User: What surface does this antibody Fv cover on its target, a Burkholderia anti-sigma factor antagonist?

Target: MTTCRCWRWNVCRVDRFTSVTGTLGETMLTEMSNSGDIKVIKVLPQRFDASVAPQIRDELVSLARQGVAKLVLDLQCVKFVDSSGLGAMVSGFKALGGKGDIVLCGVADGVKSMLQLTRMDRVFAVVPDTDAACAHLQA

Starting binder: VH: QVELVQSGAEVKKPGESLKISCKGSGYDFGRYYVGWVRQAPGKGLEWMGIIFPILDMKRYSPSFQGQVTISADKSISTAYLQWSSLKASDTAMYYCATTKRITLGLLYWGQGTLVTVSS VL: DIALTQPASVSGSPGQSITISCTGTSSDVGDGNHVSWYQQHPGKAPKLMIYDVSKRPSGVSNRFSGSKSGNTASLTISGLQAEDEADYYCSSLDDSRDVWVFGGGTKLTVL

Backbone model:
Amino acid sequence: MTTCRCWRWNVCRVDRFTSVTGTLGETMLTEMSNSGDIKVIKVLPQRFDASVAPQIRDELVSLARQGVAKLVLDLQCVKFVDSSGLGAMVSGFKALGGKGDIVLCGVADGVKSMLQLTRMDRVFAVVPDTDAACAHLQA
Amino acid sequence: QVELVQSGAEVKKPGESLKISCKGSGYDFGRYYVGWVRQAPGKGLEWMGIIFPILDMKRYSPSFQGQVTISADKSISTAYLQWSSLKASDTAMYYCATTKRITLGLLYWGQGTLVTVSS
Amino acid sequence: DIALTQPASVSGSPGQSITISCTGTSSDVGDGNHVSWYQQHPGKAPKLMIYDVSKRPSGVSNRFSGSKSGNTASLTISGLQAEDEADYYCSSLDDSRDVWVFGGGTKLTVL
């Protein structure tokens, strides 16, 4: 058995979070927590692509429709994002309807380069970690 | 440093089209919402709608849905308000204003564009 | 369109405190923290004085304060000055309809 650090690979494991936040048949692709009125959403797959984007999109849109206005999208587990993953994040942002914001944190260099190339770093603030993201969202 | 400069006053006849502009400077234009507010002579403020330019994401007040078109050209940091067919009741002062989120209020305002529509 | 209710006019003498009310519903003023207040001098664009019920933008005097109780928001101006004579508008986002609403405006006269 490894220490708490070795169990950090467990933090990004998709298989261990099935069914608790989802209804029947859903795979747990995100880990959610709160920091006051801020919802922190950790994206667990290493690839944020077409295979997972629709479910993650629906989760973000659902939170927005429930009235969640301040979101942190923690991408520390994510090594790759394609146009489907970007589209999911944009859909979540649009669902906020101007009443809130989504801040990205834990963004790996390759993902950050993709965000810059697509100009999505002008839509989403990109900050180092969850604490910085929460500070950014505080009014 | 943040500045919104609107196009000049307009005198129009009913049935004519019109497009007025609001140019932003001193900030990241695409990253901020641009709202449009109407004020008829001697009357209060009325919300018309809002656009997030970088995503072309728009929302209209129900009273103005289908009555006007809101648009933006982020390459020249300019938002637009447009009518296909003006009515005399469109006579008003039109303000653009900007905000980071719709819930934070409208922080920076343009000087207004007076539109007069009469026979 | 749902408008927020404000008194048509209020008046006060220099140095006094005055309060302008803004009454809405639970879906705009009551449940939300998104009430804002605007000052408009004749012929000028509105100026944001208060946002998020009680917060002041940079450059706004601390003589201006905001609060709410239930479905009524209030703007209080202390130490009233001649230049405070203007129209004042409250505004809020109606969460149930997802639309922004304004109050009808209050004309403040400084006697």
């Amino acid at each position: 058995m490894t220490t708490c650090r070795c169990w950090r690979w467990n933090v990004c494991r998709v298989d261990r979070f099935t069914s608790v936040t989802g209804t029947l048949g859903e795979t747990m692709l995100t880990e959610m927590s709160n920091s006051g009125d801020i919802k922190v959403i950790k994206v667990l797959p290493q690839r944020f692509d077409a295979s997972v984007a629709p479910q993650i999109r629906d989760e973000l849109v659902s939170l927005a429709r429930q009235g969640v206005a301040k979101l942190v999208l923690d991408l520390q587990c994510v090594k790759f994002v394609d146009s489907s993953g970007l589209g999911a994040m944009v859909s979540g942002f649009k669902a906020l309807g101007g009443k809130g914001d989504i801040v990205l944190c834990g963004v790996a260099d390759g993902v950050k380069s993709m965000l810059q190339l697509t100009r999505m770093d002008r839509v989403f603030a990109v900050v180092p970690d969850t604490d910085a993201a929460c500070a950014h969202l505080q009014a | 440093q943040v500045e919104l400069v609107q196009s000049g006053a307009e005198v129009k006849k009913p049935g004519e089209s019109l497009k007025i502009s609001c140019k932003g400077s001193g900030y990241d234009f695409g990253r901020y919402y641009v709202g449009w507010v109407r004020q008829a002579p001697g009357k209060g403020l009325e919300w018309m709608g809002i656009i997030f330019p970088i995503l072309d994401m728009k929302r209209y007040s129900p009273s103005f849905q289908g009555q006007v078109t809101i648009s933006a050209d982020k390459s020249i940091s300019t938002a637009y308000l447009q009518w296909s067919s003006l009515k005399a009741s469109d006579t008003a002062m039109y303000y653009c204003a900007t905000t980071k989120r719709i819930t934070l209020g409208l922080l920076y305002w343009g000087q207004g564009t007076l539109v007069t529509v009469s026979s | 369109d749902i408008a927020l209710t404000q008194p048509a006019s209020v008046s006060g003498s220099p140095g006094q405190s005055i309060t302008i009310s803004c009454t809405g519903t639970s879906s705009d003023v009551g449940d939300g923290n998104h009430v804002s207040w605007y000052q408009q001098h004749p012929g000028k664009a509105p100026k944001l004085m208060i946002y998020d019920v009680s917060k002041r933008p940079s450059g706004v005097s601390n003589r201006f304060s905001g609060s709410k109780s239930g479905n009524t928001a209030s703007l209080t101006i202390s130490g009233l000055q001649a230049e405070d004579e203007a129209d004042y508008y409250c505004s809020s986002l109606d969460d149930s309809r997802d639309v922004w609403v304004f109050g009808g405006g209050t004309k403040l006269t400084v006697l």

Advisor: It covers a hydrophobic patch on helices, flanked by basic residues and a glycine-rich loop. All structures and binding effects here are computed predictions, not experimental observations. Binder residues are marked HC (heavy chain) or LC (light chain), unmarked residues are the target's, and numbering is sequential along each chain. Each design is compared with the parent sequence, the best so far.

User: What about phenylalanine in place of HC Leu104, glutamate in place of LC Arg97 and tyrosine in place of LC Asp98?

Advisor: Only LC Asp98 has a steady contact, a salt bridge with Lys99. Predicted binding is weaker. No reliable pose emerges, but losing that charge pair is a plausible cause.

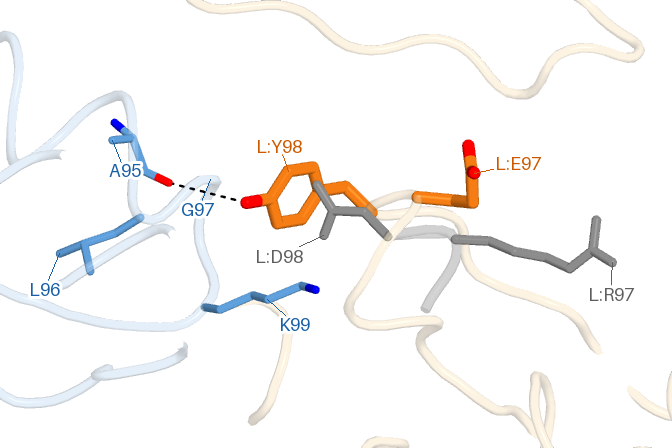
Tyrosine in place of LC Asp98 and glutamate in place of LC Arg97 appear with Lys99, with old side chains gray, new ones orange and target residues blue. In every panel, a dashed line is a polar contact in that particular model; the description keeps to bonds found in a majority of the models.

User: And tyrosine in place of both HC Phe52 and HC Ile102, with glutamine in place of HC Thr103?

Advisor: HC Phe52 rests on Phe93, HC Ile102 makes a backbone hydrogen bond with Gly98, and both HC Ile102 and HC Thr103 touch Lys99. The combination is predicted to be harmful. Its placement is uncertain, though added polar groups may suit these packing contacts poorly.

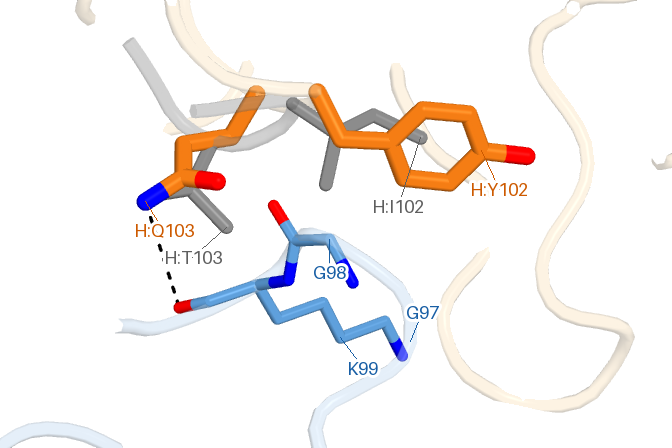
Tyrosine in place of HC Ile102 and glutamine in place of HC Thr103 appear with Gly98 and Lys99.

User: How about aspartate in place of HC Gly30 and glutamate in place of LC Arg97?

Advisor: Neither old residue consistently touches the target. Predicted binding is much stronger, and this becomes the parent sequence. HC Asp30 forms a salt bridge with Arg119 and lies against Arg122, while LC Glu97 finds no partner. HC Phe52 and HC Ile54 gain packing, although HC Arg31 loses a hydrogen bond to Arg122 and sits near its like charge. An acid beside two arginines probably explains the gain, but neither mutation is tested alone.

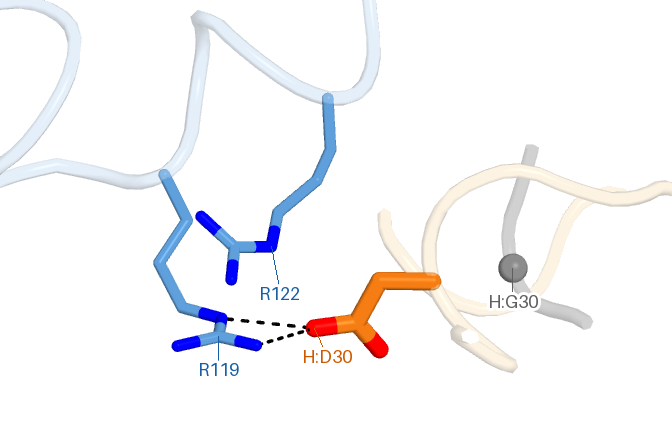
Aspartate in place of HC Gly30 is shown with Arg119 and Arg122.

User: What follows from glutamate in place of HC Arg101 and threonine in place of HC Ile102?

Advisor: HC Arg101 touches Gly100 and pairs with Asp101, while HC Ile102 lies along Gly98 and Lys99. The modelled interface deteriorates sharply, leaving no dependable pose. Glutamate would likely repel Asp101.

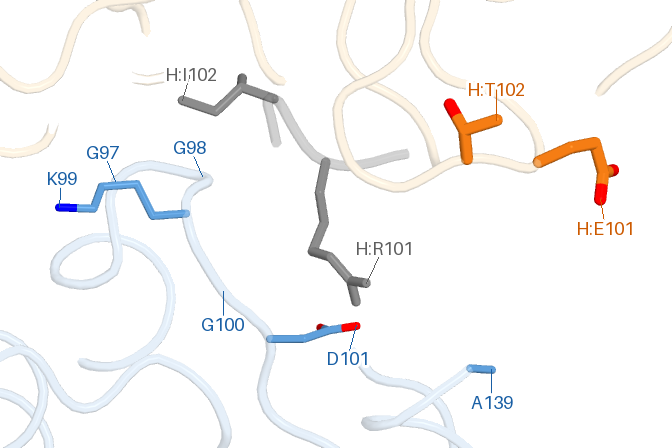
Glutamate in place of HC Arg101 and threonine in place of HC Ile102 are overlaid on the parent's pose, with Gly98 and Asp101.

User: Consider serine in place of HC Asp30, arginine in place of HC Tyr33 and threonine in place of HC Arg59.

Advisor: HC Asp30 pairs with Arg119, HC Tyr33 leans on Gly98, and HC Arg59 grazes Gly97. This design is predicted to be very harmful. Its contacts are unresolved, but it removes a salt bridge and may put a charge near hydrophobic Phe93.

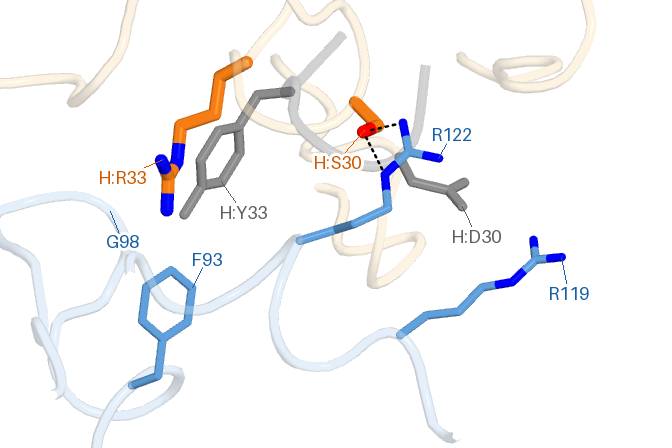
Serine in place of HC Asp30 and arginine in place of HC Tyr33 appear with Phe93, Gly98 and Arg119.

User: What about tyrosine in place of HC Leu55, asparagine in place of HC Met57 and tryptophan in place of LC Asp98?

Advisor: HC Leu55 nestles among Val90, Phe93, Met120 and Val123, HC Met57 covers Phe93 and Lys94, and LC Asp98 pairs with Lys99. Predicted binding is far weaker, with no trustworthy pose. Crowding, reduced hydrophobic contact and the lost acid could all contribute.

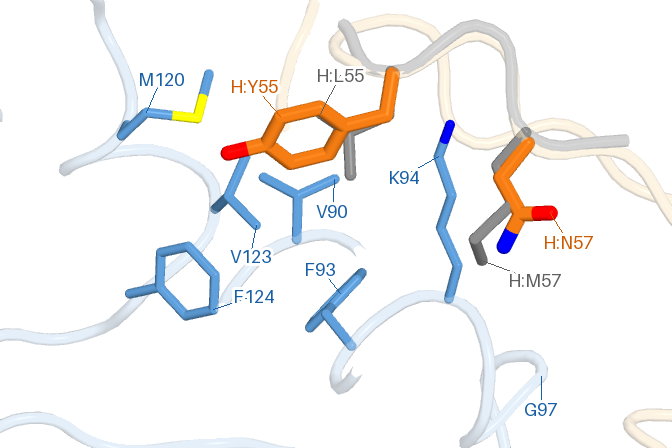
Tyrosine in place of HC Leu55 and asparagine in place of HC Met57 are overlaid on the parent's pose, with Val90, Phe93 and Met120.

User: And phenylalanine in place of both HC Tyr33 and HC Leu104, with proline in place of HC Ile102?

Advisor: HC Tyr33 touches Gly98, HC Ile102 hydrogen-bonds to its backbone, and HC Leu104 has no steady partner. The modelled interface improves, so all three are carried forward. HC Phe33 meets Phe93, HC Pro102 rests on Gly98 without the hydrogen bond, and HC Phe104 brushes Ala139. HC Arg101 also reaches Phe93 and hydrogen-bonds to the Val123 backbone. Fuller packing around Phe93 may outweigh the lost bond.

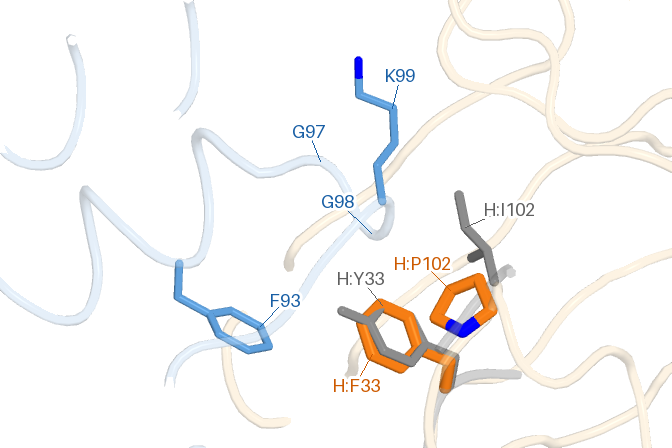
Proline in place of HC Ile102 and phenylalanine in place of HC Tyr33 appear with Phe93 and Gly98.

User: How about glutamate in place of HC Asp30, leucine in place of HC Arg59 and lysine in place of HC Arg101?

Advisor: HC Asp30 pairs with Arg119, HC Arg59 skims Lys94 and Gly97, and HC Arg101 engages Phe93, Asp101 and Val123. Predicted binding is much weaker. HC Glu30 bridges to both Arg119 and Arg122, and HC Leu59 still skims Gly97. HC Lys101 keeps only the salt bridge, and HC Phe33 leaves Phe93. Charge alone perhaps cannot replace arginine's flat, hydrogen-bonding end group.

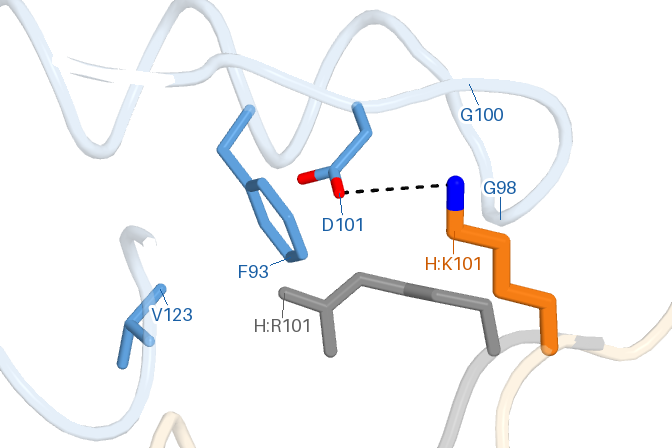
Lysine in place of HC Arg101 is shown with Phe93, Asp101 and Val123.

User: What of asparagine in place of LC Ser96 and tyrosine in place of LC Asp98?

Advisor: LC Ser96 lacks a steady contact, while LC Asp98 pairs with Lys99. The change is predicted to be very harmful. No clear pose results, but the lost salt bridge is again a suspect.

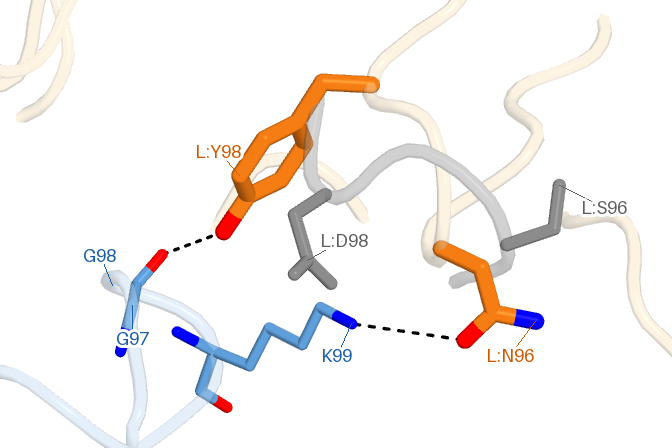
Asparagine in place of LC Ser96 and tyrosine in place of LC Asp98 appear with Lys99.

User: Take asparagine in place of HC Asp28, methionine in place of HC Leu55 and isoleucine in place of LC Leu93.

Advisor: The old residues respectively pair with Arg122, fill the hydrophobic patch and touch Lys99. The modelled interface deteriorates greatly, and the new contacts cannot be assigned. Neutralizing the acid and reshaping the hydrophobic side chains may each matter.

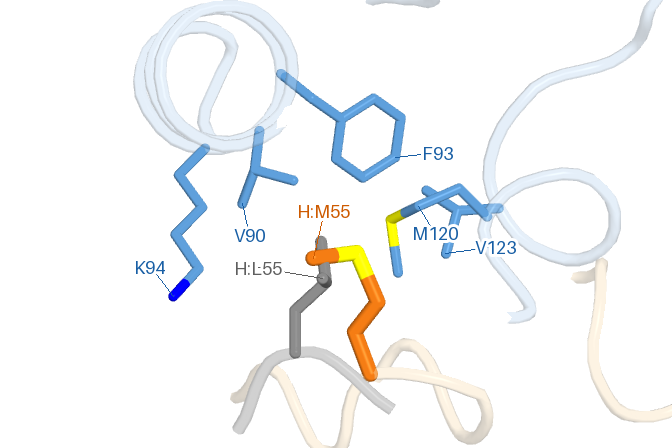
Methionine in place of HC Leu55 is shown with Val90, Phe93, Met120 and Val123.

User: And arginine in place of HC Lys100, glycine in place of LC Asp95 and glutamine in place of LC Trp100?

Advisor: Only LC Asp95 reaches the target, grazing Lys99. The set is predicted to be helpful and joins the parent sequence. LC Gly95 still grazes Lys99 and the others remain unengaged, so the contacts do not explain the gain.

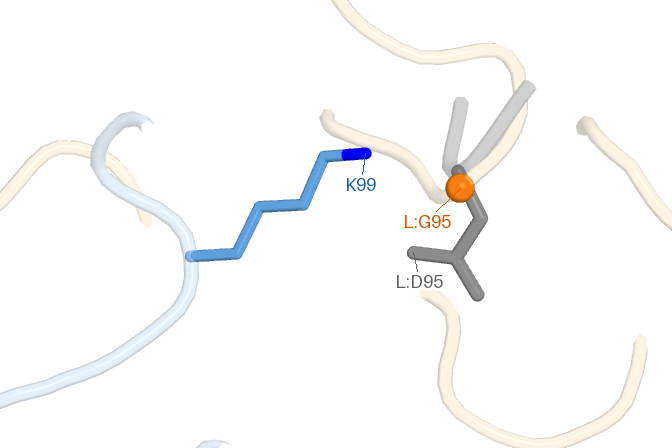
Glycine in place of LC Asp95 is shown with Lys99.

User: What about phenylalanine in place of HC Ile54 and valine in place of HC Leu55?

Advisor: Both old residues touch Met120 and Val123, with HC Ile54 also on Arg119 and HC Leu55 on Val90 and Phe93. Predicted binding is far weaker, and the pose is unsettled. The patch seems to need a particular shape as well as hydrophobicity.

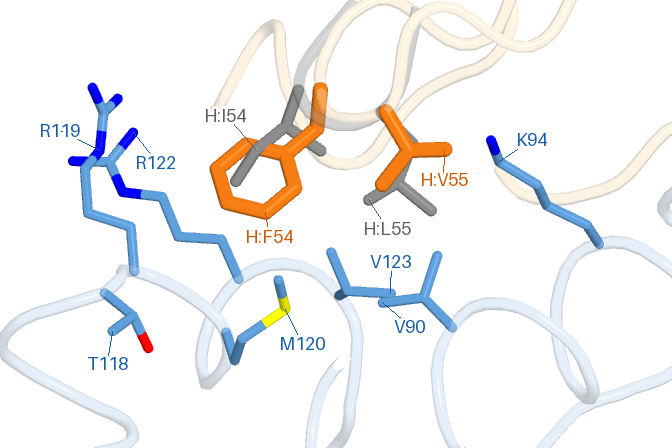
Phenylalanine in place of HC Ile54 and valine in place of HC Leu55 appear with Arg119, Met120 and Val123.

User: Consider glutamate in place of HC Asp28, serine in place of HC Asp30 and tyrosine in place of LC Lys55.

Advisor: The aspartates pair with Arg122 and Arg119 respectively, and LC Lys55 brushes Gln138 and Ala139. The modelled interface deteriorates markedly. HC Glu28 and LC Tyr55 hold no steady contact, HC Ser30 hydrogen-bonds to Arg122, and HC Ile54 and HC Leu55 leave Met120. Losing both salt bridges is the likely cost.

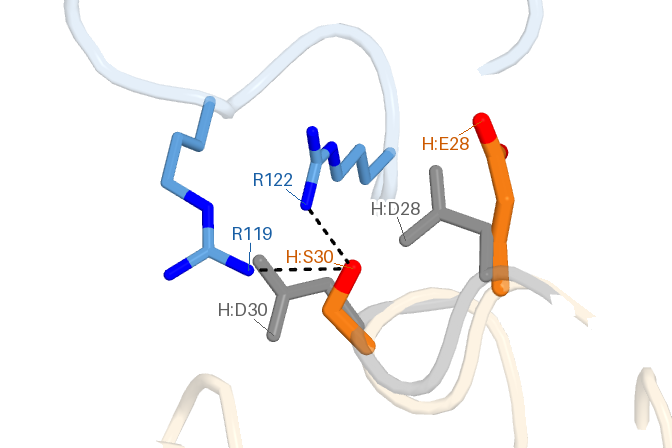
Glutamate in place of HC Asp28 and serine in place of HC Asp30 appear with Arg119 and Arg122.

User: How about glycine in place of HC Asp30, aspartate in place of LC Gly95 and arginine in place of LC Glu97?

Advisor: HC Asp30 engages Arg119 and Arg122, LC Gly95 grazes Lys99, and LC Glu97 has no partner. Restoring these starting residues is predicted to be very harmful. Contacts at the two LC positions are unchanged, but HC Gly30 merely brushes Arg122, and packing on Phe93 and Met120 thins. This supports a role for HC Asp30 without isolating it.

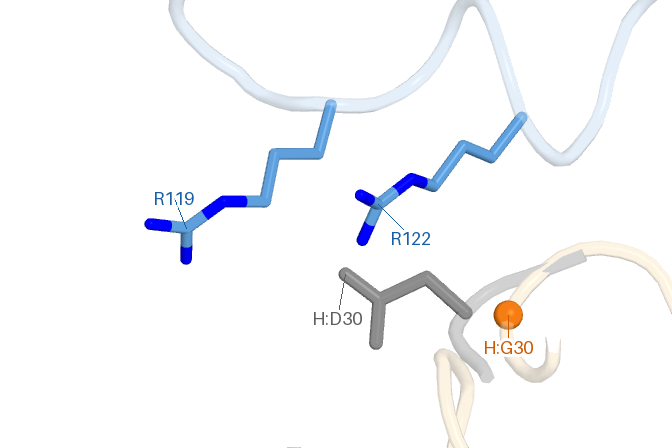
Glycine in place of HC Asp30 is shown with Arg119 and Arg122.

User: Which design is best overall?

Advisor: The one carrying HC Asp30, HC Phe33, HC Arg100, HC Pro102, HC Phe104, LC Gly95, LC Glu97 and LC Gln100. Its predicted binding is much stronger than the starting binder's, and its interface is modelled with confidence.

Final binder: VH: QVELVQSGAEVKKPGESLKISCKGSGYDFDRYFVGWVRQAPGKGLEWMGIIFPILDMKRYSPSFQGQVTISADKSISTAYLQWSSLKASDTAMYYCATTRRPTFGLLYWGQGTLVTVSS VL: DIALTQPASVSGSPGQSITISCTGTSSDVGDGNHVSWYQQHPGKAPKLMIYDVSKRPSGVSNRFSGSKSGNTASLTISGLQAEDEADYYCSSLDGSEDVQVFGGGTKLTVL

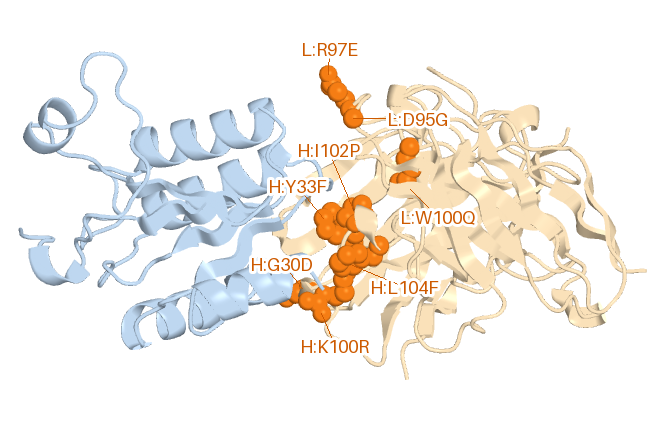
The whole complex shows the target in pale blue, the binder in pale orange and mutated side chains as orange spheres.

User: What does this target want from a binder?

Advisor: The predictions favor a closely fitted hydrophobic center, with HC Phe33, HC Phe52, HC Ile54, HC Leu55 and HC Met57 covering Val90, Phe93, Met120 and Val123. Around it they favor complementary charges: short acids at HC Asp28 and HC Asp30 for Arg122 and Arg119, and HC Arg101 for Asp101. HC Pro102 and HC Thr103 lie along the loop at Gly98 and Lys99.

Because the mutations come in groups, individual roles remain inferences. Still, the predictions argue against removing those acids or LC Asp98, replacing HC Arg101 even with lysine, and resizing the central hydrophobic side chains or making them polar.